Substitutions in a minibinder against an Hsp90 ATPase activator homologue

The target was the Activator of Hsp90 ATPase homologue 1/2-like C-terminal domain-containing protein from the Terrabacteria group.

Target sequence, possibly a single domain: MSRGFEAVKTVTIHATQREVWNALTNPAQVKQYLHGTEMSTDWKEGSPISWKGEWKGQSYEDKGTVLAVEPERLLRYTHWSPMGGSEDKPDNYHTVTYELAGEDGKTTLTLTQDNNPTQEEADKMANDNWGPVLNGLKESVEKQA

Starting binder sequence: GLPKVGAFPFFFLIDDLYDRLAQAERAGIATPEVRKAIVDDFERKMDLMFASHREFLAEKARQ

A model of the two together, with the target as the first chain:
């Protein structure tokens, strides 16, 4: 499952696991914290998942495969972006895993993303890239709660 | 040259924009000039990313 070095980032969200789960899986909510990105999937294991966006009339489409869906507890999919300068080949995909745990209206969300070439790059991916993304998700969920 | 970004290069660039704007506000230096510089830099990076992608697609189509 895991390849290369793993980026790991944890955030505490003052919301229920159901509310956080909806933010991860509901395209309308994803569009808010991913700045207009349109996610599309049926959330069936083995099914495709895509993310589409646009900049000045130019579009992109990232894609992957849904690997695991355990409602309100675990979400896992693969991801590849043509914008990253790599070919659409299995070795260029990343596995992204979200794990939810919590009680009393507070959820700990842990993201893991594999296939980073070094631990240093994995740490930068976690802190410089995923950190802001997860904080955006947190803010979006907490404003709706 | 375009920055190399692992997963999700599009929205990581957009998140970087929002993060830099927020940092400038917290530091008290978010003047119109500083904000314009941050936005201009983001727009240049986005334009370069899409130009590189179009070249990648064109090269792939010729193979």
């Amino acid at each position: 499952m895991s390849r290369g070095f793993e980026a790991v980032k944890t955030v505490t969200i003052h919301a229920t696991q159901r509310e956080v789960w909806n933010a991860l899986t509901n395209p309308a909510q994803v569009k808010q914290y991913l700045h207009g990105t349109e996610m599309s999937t049926d959330w069936k294991e083995g099914s495709p998942i895509s993310w589409k966006g646009e900049w000045k009339g130019q579009s992109y489409e990232d894609k992957g495969t849904v690997l695991a869906v355990e409602p309100e507890r675990l979400l896992r999919y693969t991801h590849w972006s043509p914008m990253g300068g790599s070919e659409d080949k299995p070795d260029n995909y990343h596995t992204v895993t979200y794990e939810l745990a919590g009680e009393d209206g507070k959820t700990t969300l842990t993201l893991t993303q594999d296939n980073n070439p070094t631990q240093e790059e994995a740490d930068k991916m976690a802190n410089d890239n995923w950190g802001p993304v997860l904080n955006g998700l947190k803010e979006s969920v907490e404003k709706q709660a | 040259g375009l920055p190399k970004v692992g997963a999700f290069p599009f929205f990581f660039l957009i998140d970087d924009l929002y993060d830099r704007l927020a940092q400038a506000e917290r530091a008290g230096i978010a003047t119109p000039e500083v904000r314009k510089a941050i936005v201009d830099d983001f727009e240049r990076k986005m334009d370069l990313m899409f130009a590189s992608h179009r070249e990648f697609l064109a090269e792939k189509a010729r193979q």

All structures and outcomes were computed by a predictive model rather than measured.

The first variant carried p.Phe12Tyr in the binder's first helix, where Phe12 lay against target residues Met125, Asn129, Trp130 and Val133. The substitution left the predicted interaction about as strong as before. The binder shifted and Tyr12 met target Asp128 instead, suggesting that the added hydroxyl was accommodated by rearrangement. The starting design remained the current lead.

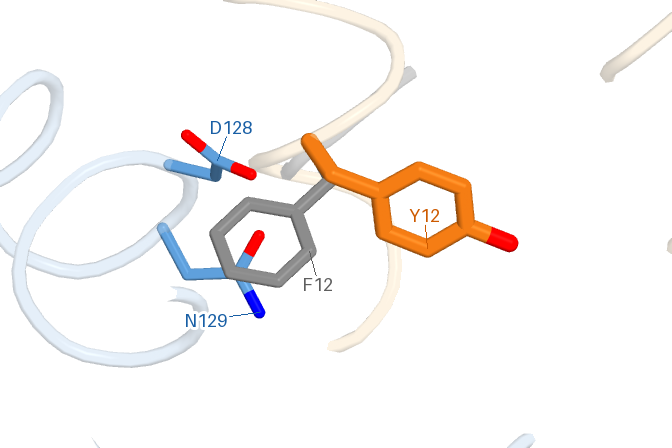
The p.Phe12Tyr site, with the old binder laid onto the new pose, shows the old side chain in gray, the new in orange, and target Asp128 and Asn129 in blue. The close-ups each come from a single predicted structure, whose polar contacts are dashed; the text counts only contacts that most of the models share.

In the same helix, p.Phe10Trp enlarged a ring that touched target Glu54, Trp55 and Tyr60. Predicted binding held steady versus the current lead. Trp10 kept all three neighbors and hydrogen-bonded to Tyr60, but apparently offered no net benefit, and was not retained.

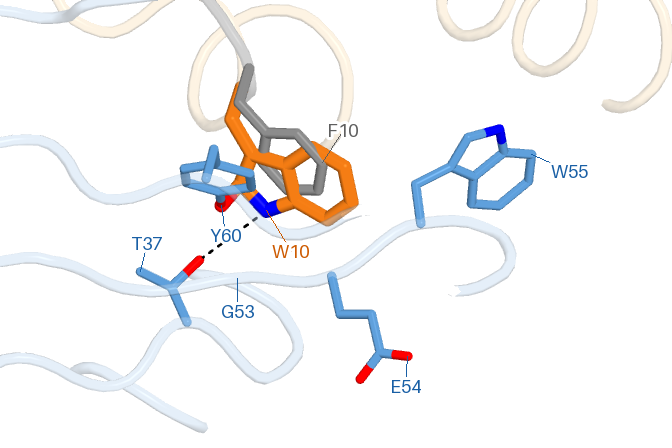
Target Glu54, Trp55 and Tyr60 are shown around p.Phe10Trp.

Next, p.Phe8Asp replaced a binder loop residue that rested on target His79, Val96 and Trp130. In this variant, modelled recognition of the target improved, making it the current lead. Asp8 only grazed target His79 and Ser81, so the contacts did not explain the gain. The bulky ring may have been awkward to accommodate there.

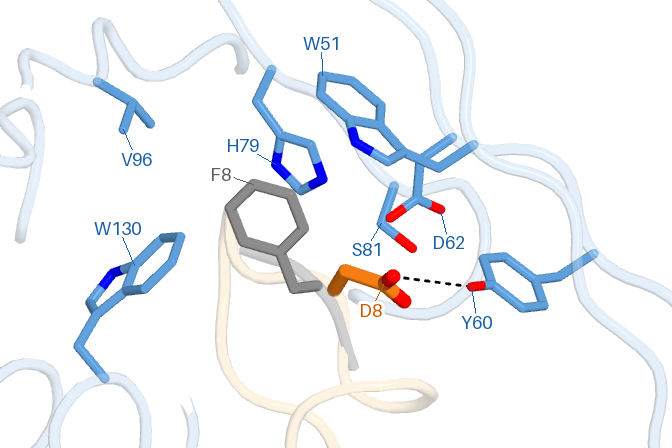
The p.Phe8Asp site appears with target His79, Ser81, Val96 and Trp130.

The pair p.Phe12Tyr + p.Asp15Arg altered both the ring beside target Trp130 and a first-helix acid lying against target Pro132 and Val133. In terms of predicted binding, it was a large step backward from the current lead. The binder could not be placed reliably. Since Tyr12 had been tolerated earlier, long, charged Arg15 beside a nonpolar patch was the likelier cause, though it was never tested alone.

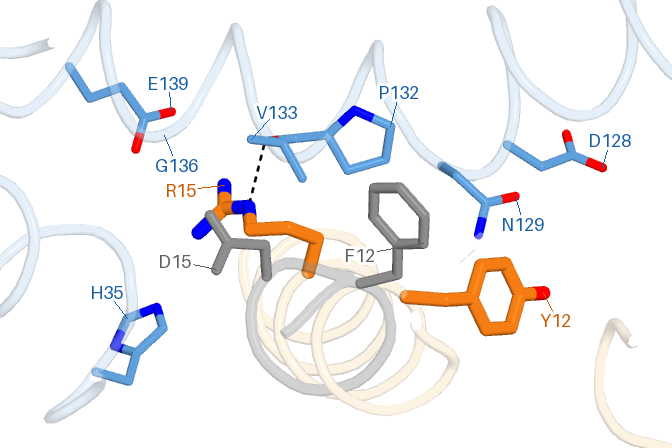
Target Asn129, Pro132 and Val133 are shown with p.Phe12Tyr + p.Asp15Arg.

Back in the loop, p.Asp8Ser removed the charge from a residue in faint contact with target His79 and Ser81. Given this substitution, the model expected essentially unaltered binding, and Asp8 stayed. Ser8 brushed target Ser81 and Asn129. The earlier gain therefore probably came from losing phenylalanine rather than adding a negative charge.

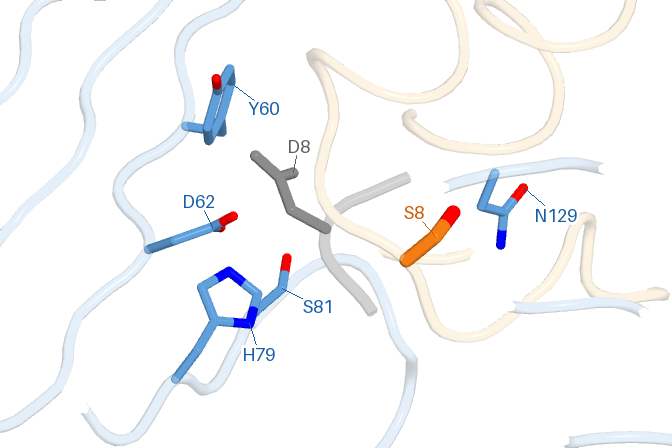
The p.Asp8Ser site appears with target His79, Ser81 and Asn129.

The substitution p.Asp15Ala trimmed the acid facing target Pro132 and Val133 to a methyl group. Due to this change, the predicted interaction was reinforced, and the variant became the current lead. Ala15 kept both contacts, while binder Pro9 reached target His79. Alanine favors helices and plausibly avoided the cost of stripping water from a charge against this nonpolar surface.

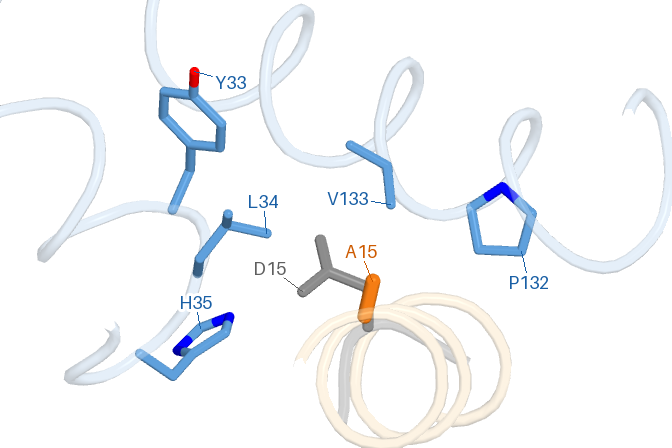
Target Pro132 and Val133 are shown beside p.Asp15Ala.

In the second helix, p.Phe56Ile replaced a ring lying on target loop residues Gly85 and Ser86. Computed binding deteriorated versus the current lead. Ile56 scarcely reached Gly85, suggesting that a shorter, branched side chain could not cover this loop as a flat ring did.

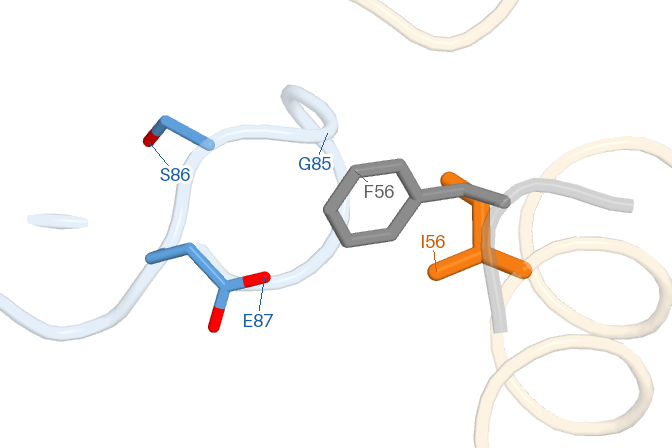
The p.Phe56Ile site appears with target Gly85, Ser86 and Glu87.

The pair p.Phe10His + p.Tyr18Ser changed two first-helix aromatics: Phe10 touched target Gly53, Glu54, Trp55 and Tyr60, and Tyr18 leaned on target His35. In this variant, predicted recognition was poorer than in the current lead. His10 retained only Tyr60, with a hydrogen bond, and Ser18 hydrogen-bonded to His35, while binder Asp19 lost its bond to target Asn135. The new bonds may not have repaid the lost packing, but neither substitution could be blamed individually.

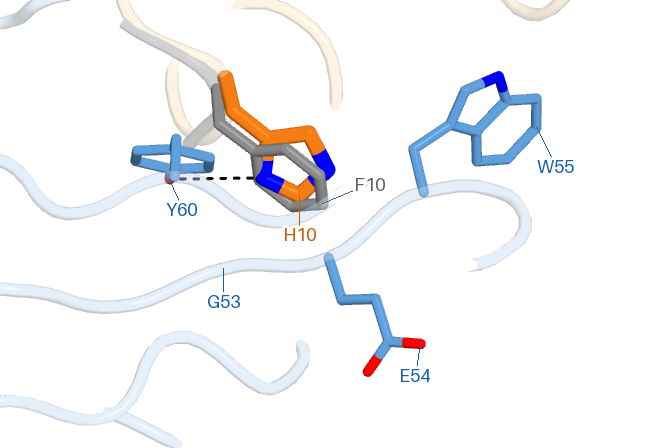
Target Gly53, Glu54, Trp55 and Tyr60 are shown around p.Phe10His.

The pair p.Met46Ala + p.Phe50Asp shrank two second-helix residues that touched target Trp55, with Phe50 also contacting target Gln58 and Met83. For modelled binding, this was neither a gain nor a loss, and the current lead stood. Both replacements still reached Trp55, and Asp50 hydrogen-bonded to target Tyr60, perhaps offsetting the reduced packing.

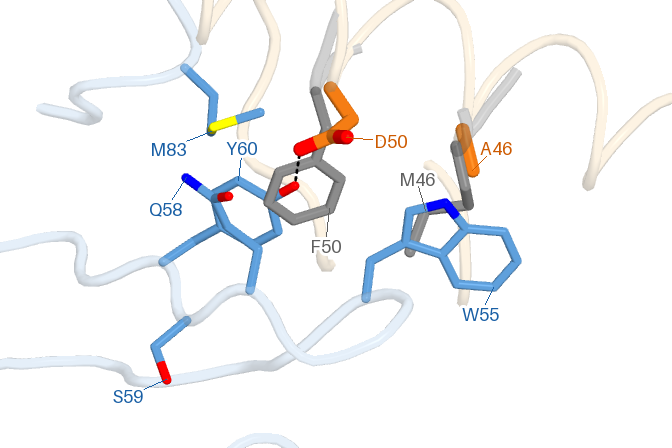
The p.Met46Ala + p.Phe50Asp sites appear with target Trp55, Gln58, Tyr60 and Met83.

In the first helix, p.Asp19Glu lengthened an acid that touched target Pro132 and hydrogen-bonded to Asn135. Given this change, the model expected diminished binding relative to the current lead. Glu19 preserved both contacts but sat close to target Glu139, so repulsion between the two carboxylates was a likely cause.

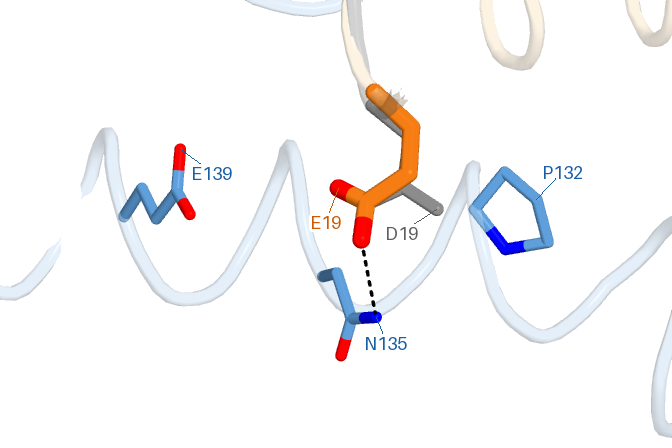
Target Pro132, Asn135 and Glu139 are shown beside p.Asp19Glu.

Along that helix, p.Ile14Gln + p.Asp16Tyr replaced an isoleucine resting on target His35 and an aspartate that skimmed target Pro132. The predicted strength of the interaction was undisturbed, and neither was kept. Gln14 hydrogen-bonded to target Thr37 and the His35 backbone, while Tyr16 only brushed target Asp128 and Pro132. The new bonds may simply have replaced bonds to water.

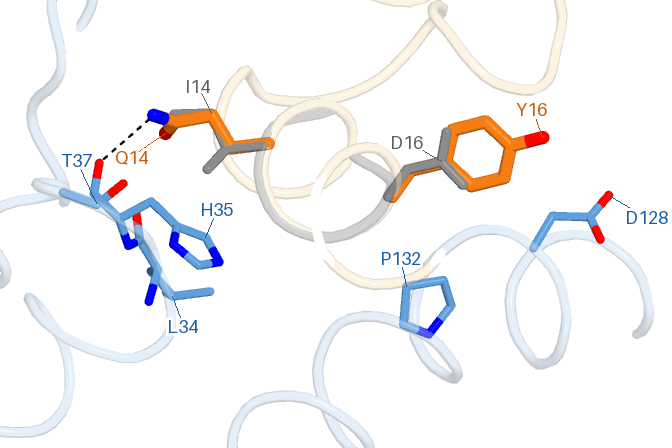
The p.Ile14Gln + p.Asp16Tyr sites appear with target His35, Thr37, Asp128 and Pro132.

In the second helix, p.Asp47Pro replaced an acid that hydrogen-bonded to target Trp55 and formed a salt bridge with Lys56. Predicted binding deteriorated sharply versus the current lead. Pro47 made no stable target contact, although binder Glu43 took over the bridge to Lys56. Proline lacks the backbone hydrogen that helices rely on, so it probably disturbed this helix.

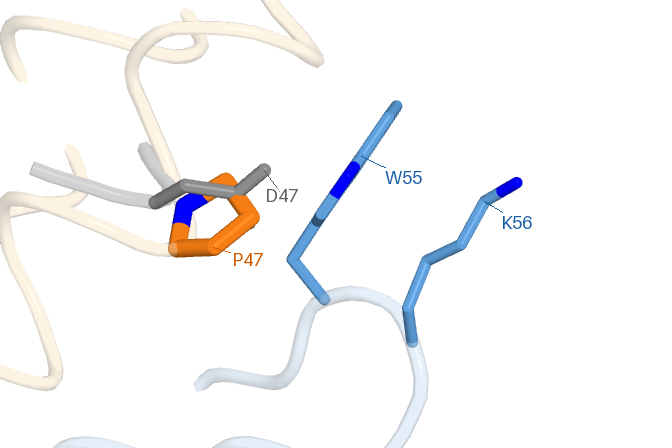
Target Trp55 and Lys56 are shown beside p.Asp47Pro.

The pair p.Val5Asn + p.Gly6Ser altered two binder loop residues with no lasting target contact. In this variant, computed recognition was poorer than in the current lead. Neither replacement engaged the target, but the pose moved, and binder Asp8 lost a hydrogen bond to target Asn129 and approached the like-charged Asp62. The loop may have needed glycine's backbone freedom, though the pair was never separated.

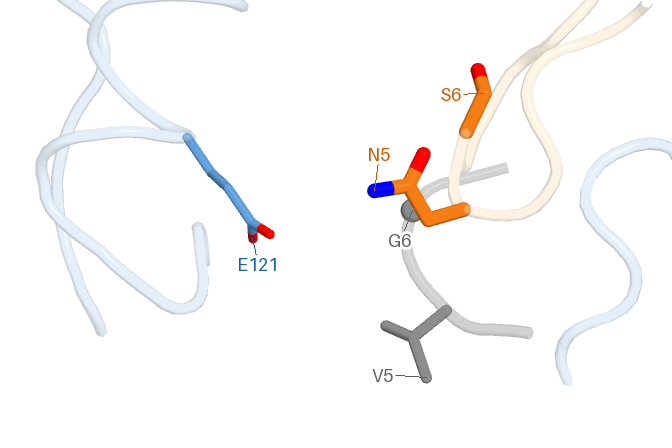
The p.Val5Asn + p.Gly6Ser sites appear with target Glu121, the old binder laid onto the new pose.

The pair p.Phe11Ile + p.Asp47Glu involved both helices. Phe11 lay against target Leu34, Trp130 and Val133, while Asp47 made its polar contacts with Trp55 and Lys56. In terms of predicted binding, this was an improvement, and both substitutions entered the current lead. Ile11 touched target Tyr60, and Glu47 rested on Trp55 without either polar contact. The contacts did not explain the gain or show which substitution supplied it. They did suggest that Asp47's bonds were dispensable, supporting a backbone explanation for the proline result.

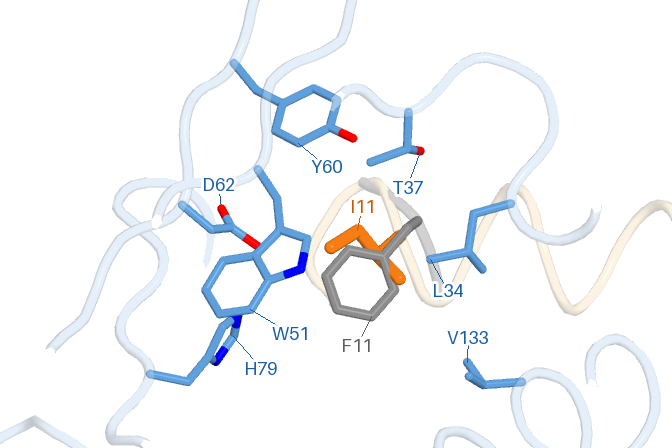
Target Leu34, Thr37, Trp51, Tyr60 and Val133 are shown around p.Phe11Ile.

With p.Phe12Ser, a small polar group replaced the ring lying on target Met125, Asn129, Trp130 and Val133. The model expected greatly diminished binding relative to the current lead. Ser12 made only a hydrogen bond to Asn129, the pose shifted, and binder Phe10 lost target Glu54 and Trp55. A large ring at position 12 appeared to anchor the first helix.

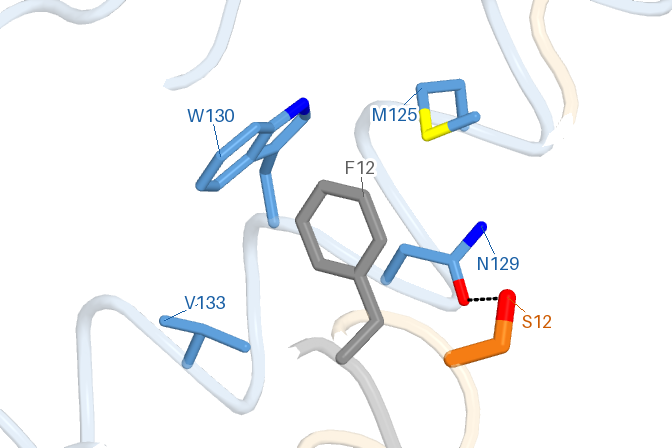
The p.Phe12Ser site appears with target Met125, Asn129, Trp130 and Val133.

Where the binder loop entered the first helix, p.Pro9Ser + p.Phe10Pro replaced a proline touching target Ser81 and a ring touching target Glu54, Trp55 and Tyr60. Due to the pair, the modelled interaction was reinforced, and this variant became the current lead. Ser9 hydrogen-bonded to target Asp62, Pro10 settled against target Tyr60 and Met83, and binder Asp8 gained backbone hydrogen bonds with target Ser81 and Gly84. Proline is often well tolerated at the start of a helix, and the two changes together may have aligned the loop with the target.

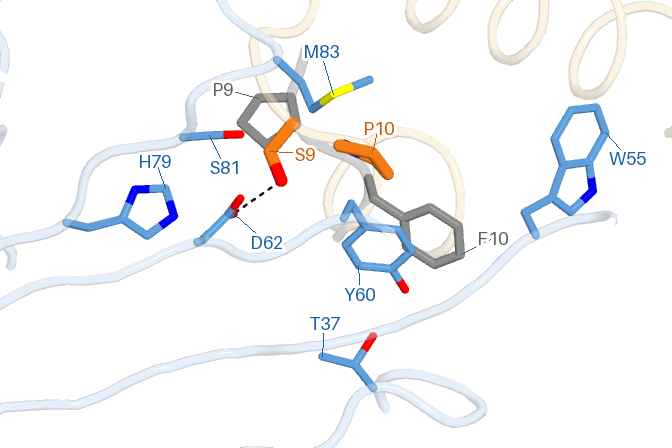
Target Tyr60, Asp62, Ser81 and Met83 are shown around p.Pro9Ser + p.Phe10Pro.

Near the end of the second helix, p.Lys60Arg + p.Ala61Arg changed a lysine salt-bridged to target Glu87 and an alanine with no regular partner. Predicted binding held steady, and the current lead was retained. Neither arginine engaged the target consistently, but binder Arg26 gained a salt bridge to target Glu139, possibly balancing the lost one.

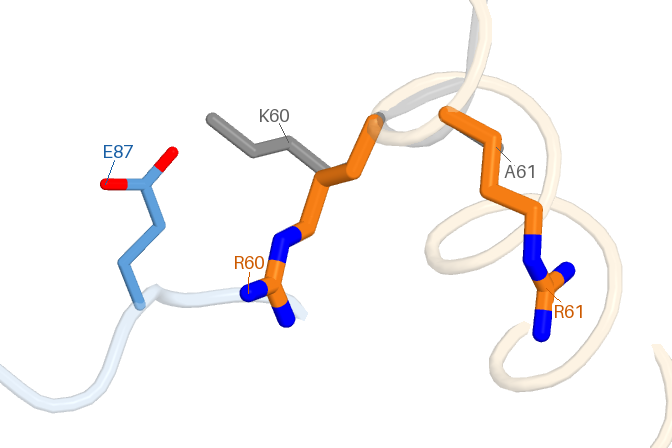
The p.Lys60Arg + p.Ala61Arg sites appear with target Glu87.

The best design overall combined p.Phe8Asp + p.Pro9Ser + p.Phe10Pro + p.Phe11Ile + p.Asp15Ala + p.Asp47Glu. Its predicted binding was far better than that of the start, and its interface was modelled with confidence.

Final binder sequence: GLPKVGADSPIFLIADLYDRLAQAERAGIATPEVRKAIVDDFERKMELMFASHREFLAEKARQ

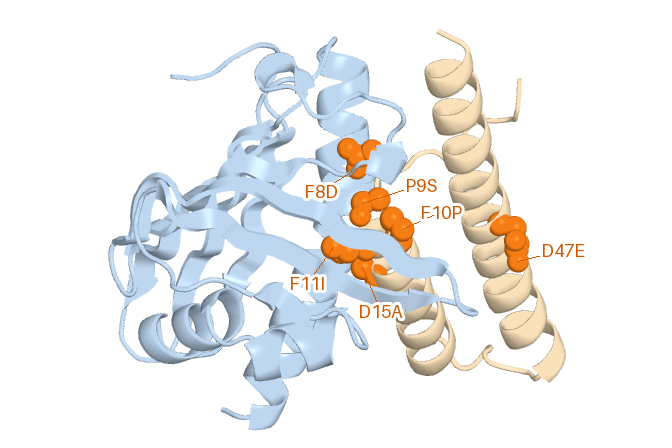
The whole final complex shows the target in pale blue and the binder in pale orange, with side chains that differ from the start as orange spheres.

The predictions favored a first helix with an aromatic anchor, Phe12, against target Met125, Asn129, Trp130 and Val133, and small, nonpolar Ala15 over target Pro132 and Val133. The shorter acid, Asp19, was preferred beside target Asn135. In the preceding loop, a small polar residue suited position 8, and Ser9 with Pro10 worked as a pair near target Asp62, Tyr60 and Met83. Ile11, which finally rested on target Leu34, Thr37 and Trp51, was favored together with Glu47. The second helix covered target Trp55 with Phe42, Glu43, Met46, Glu47 and Phe50, tolerating smaller residues at 46 and 50, and did better with a ring at 56 over target Gly85 and Ser86.

The predictions argued against serine at binder position 12, proline at 47, and a longer acid at 19 near target Glu139. More tentatively, because the evidence came from paired substitutions, they disfavored arginine at 15, histidine at 10 with serine at 18, and altering Val5 and Gly6 in the binder loop.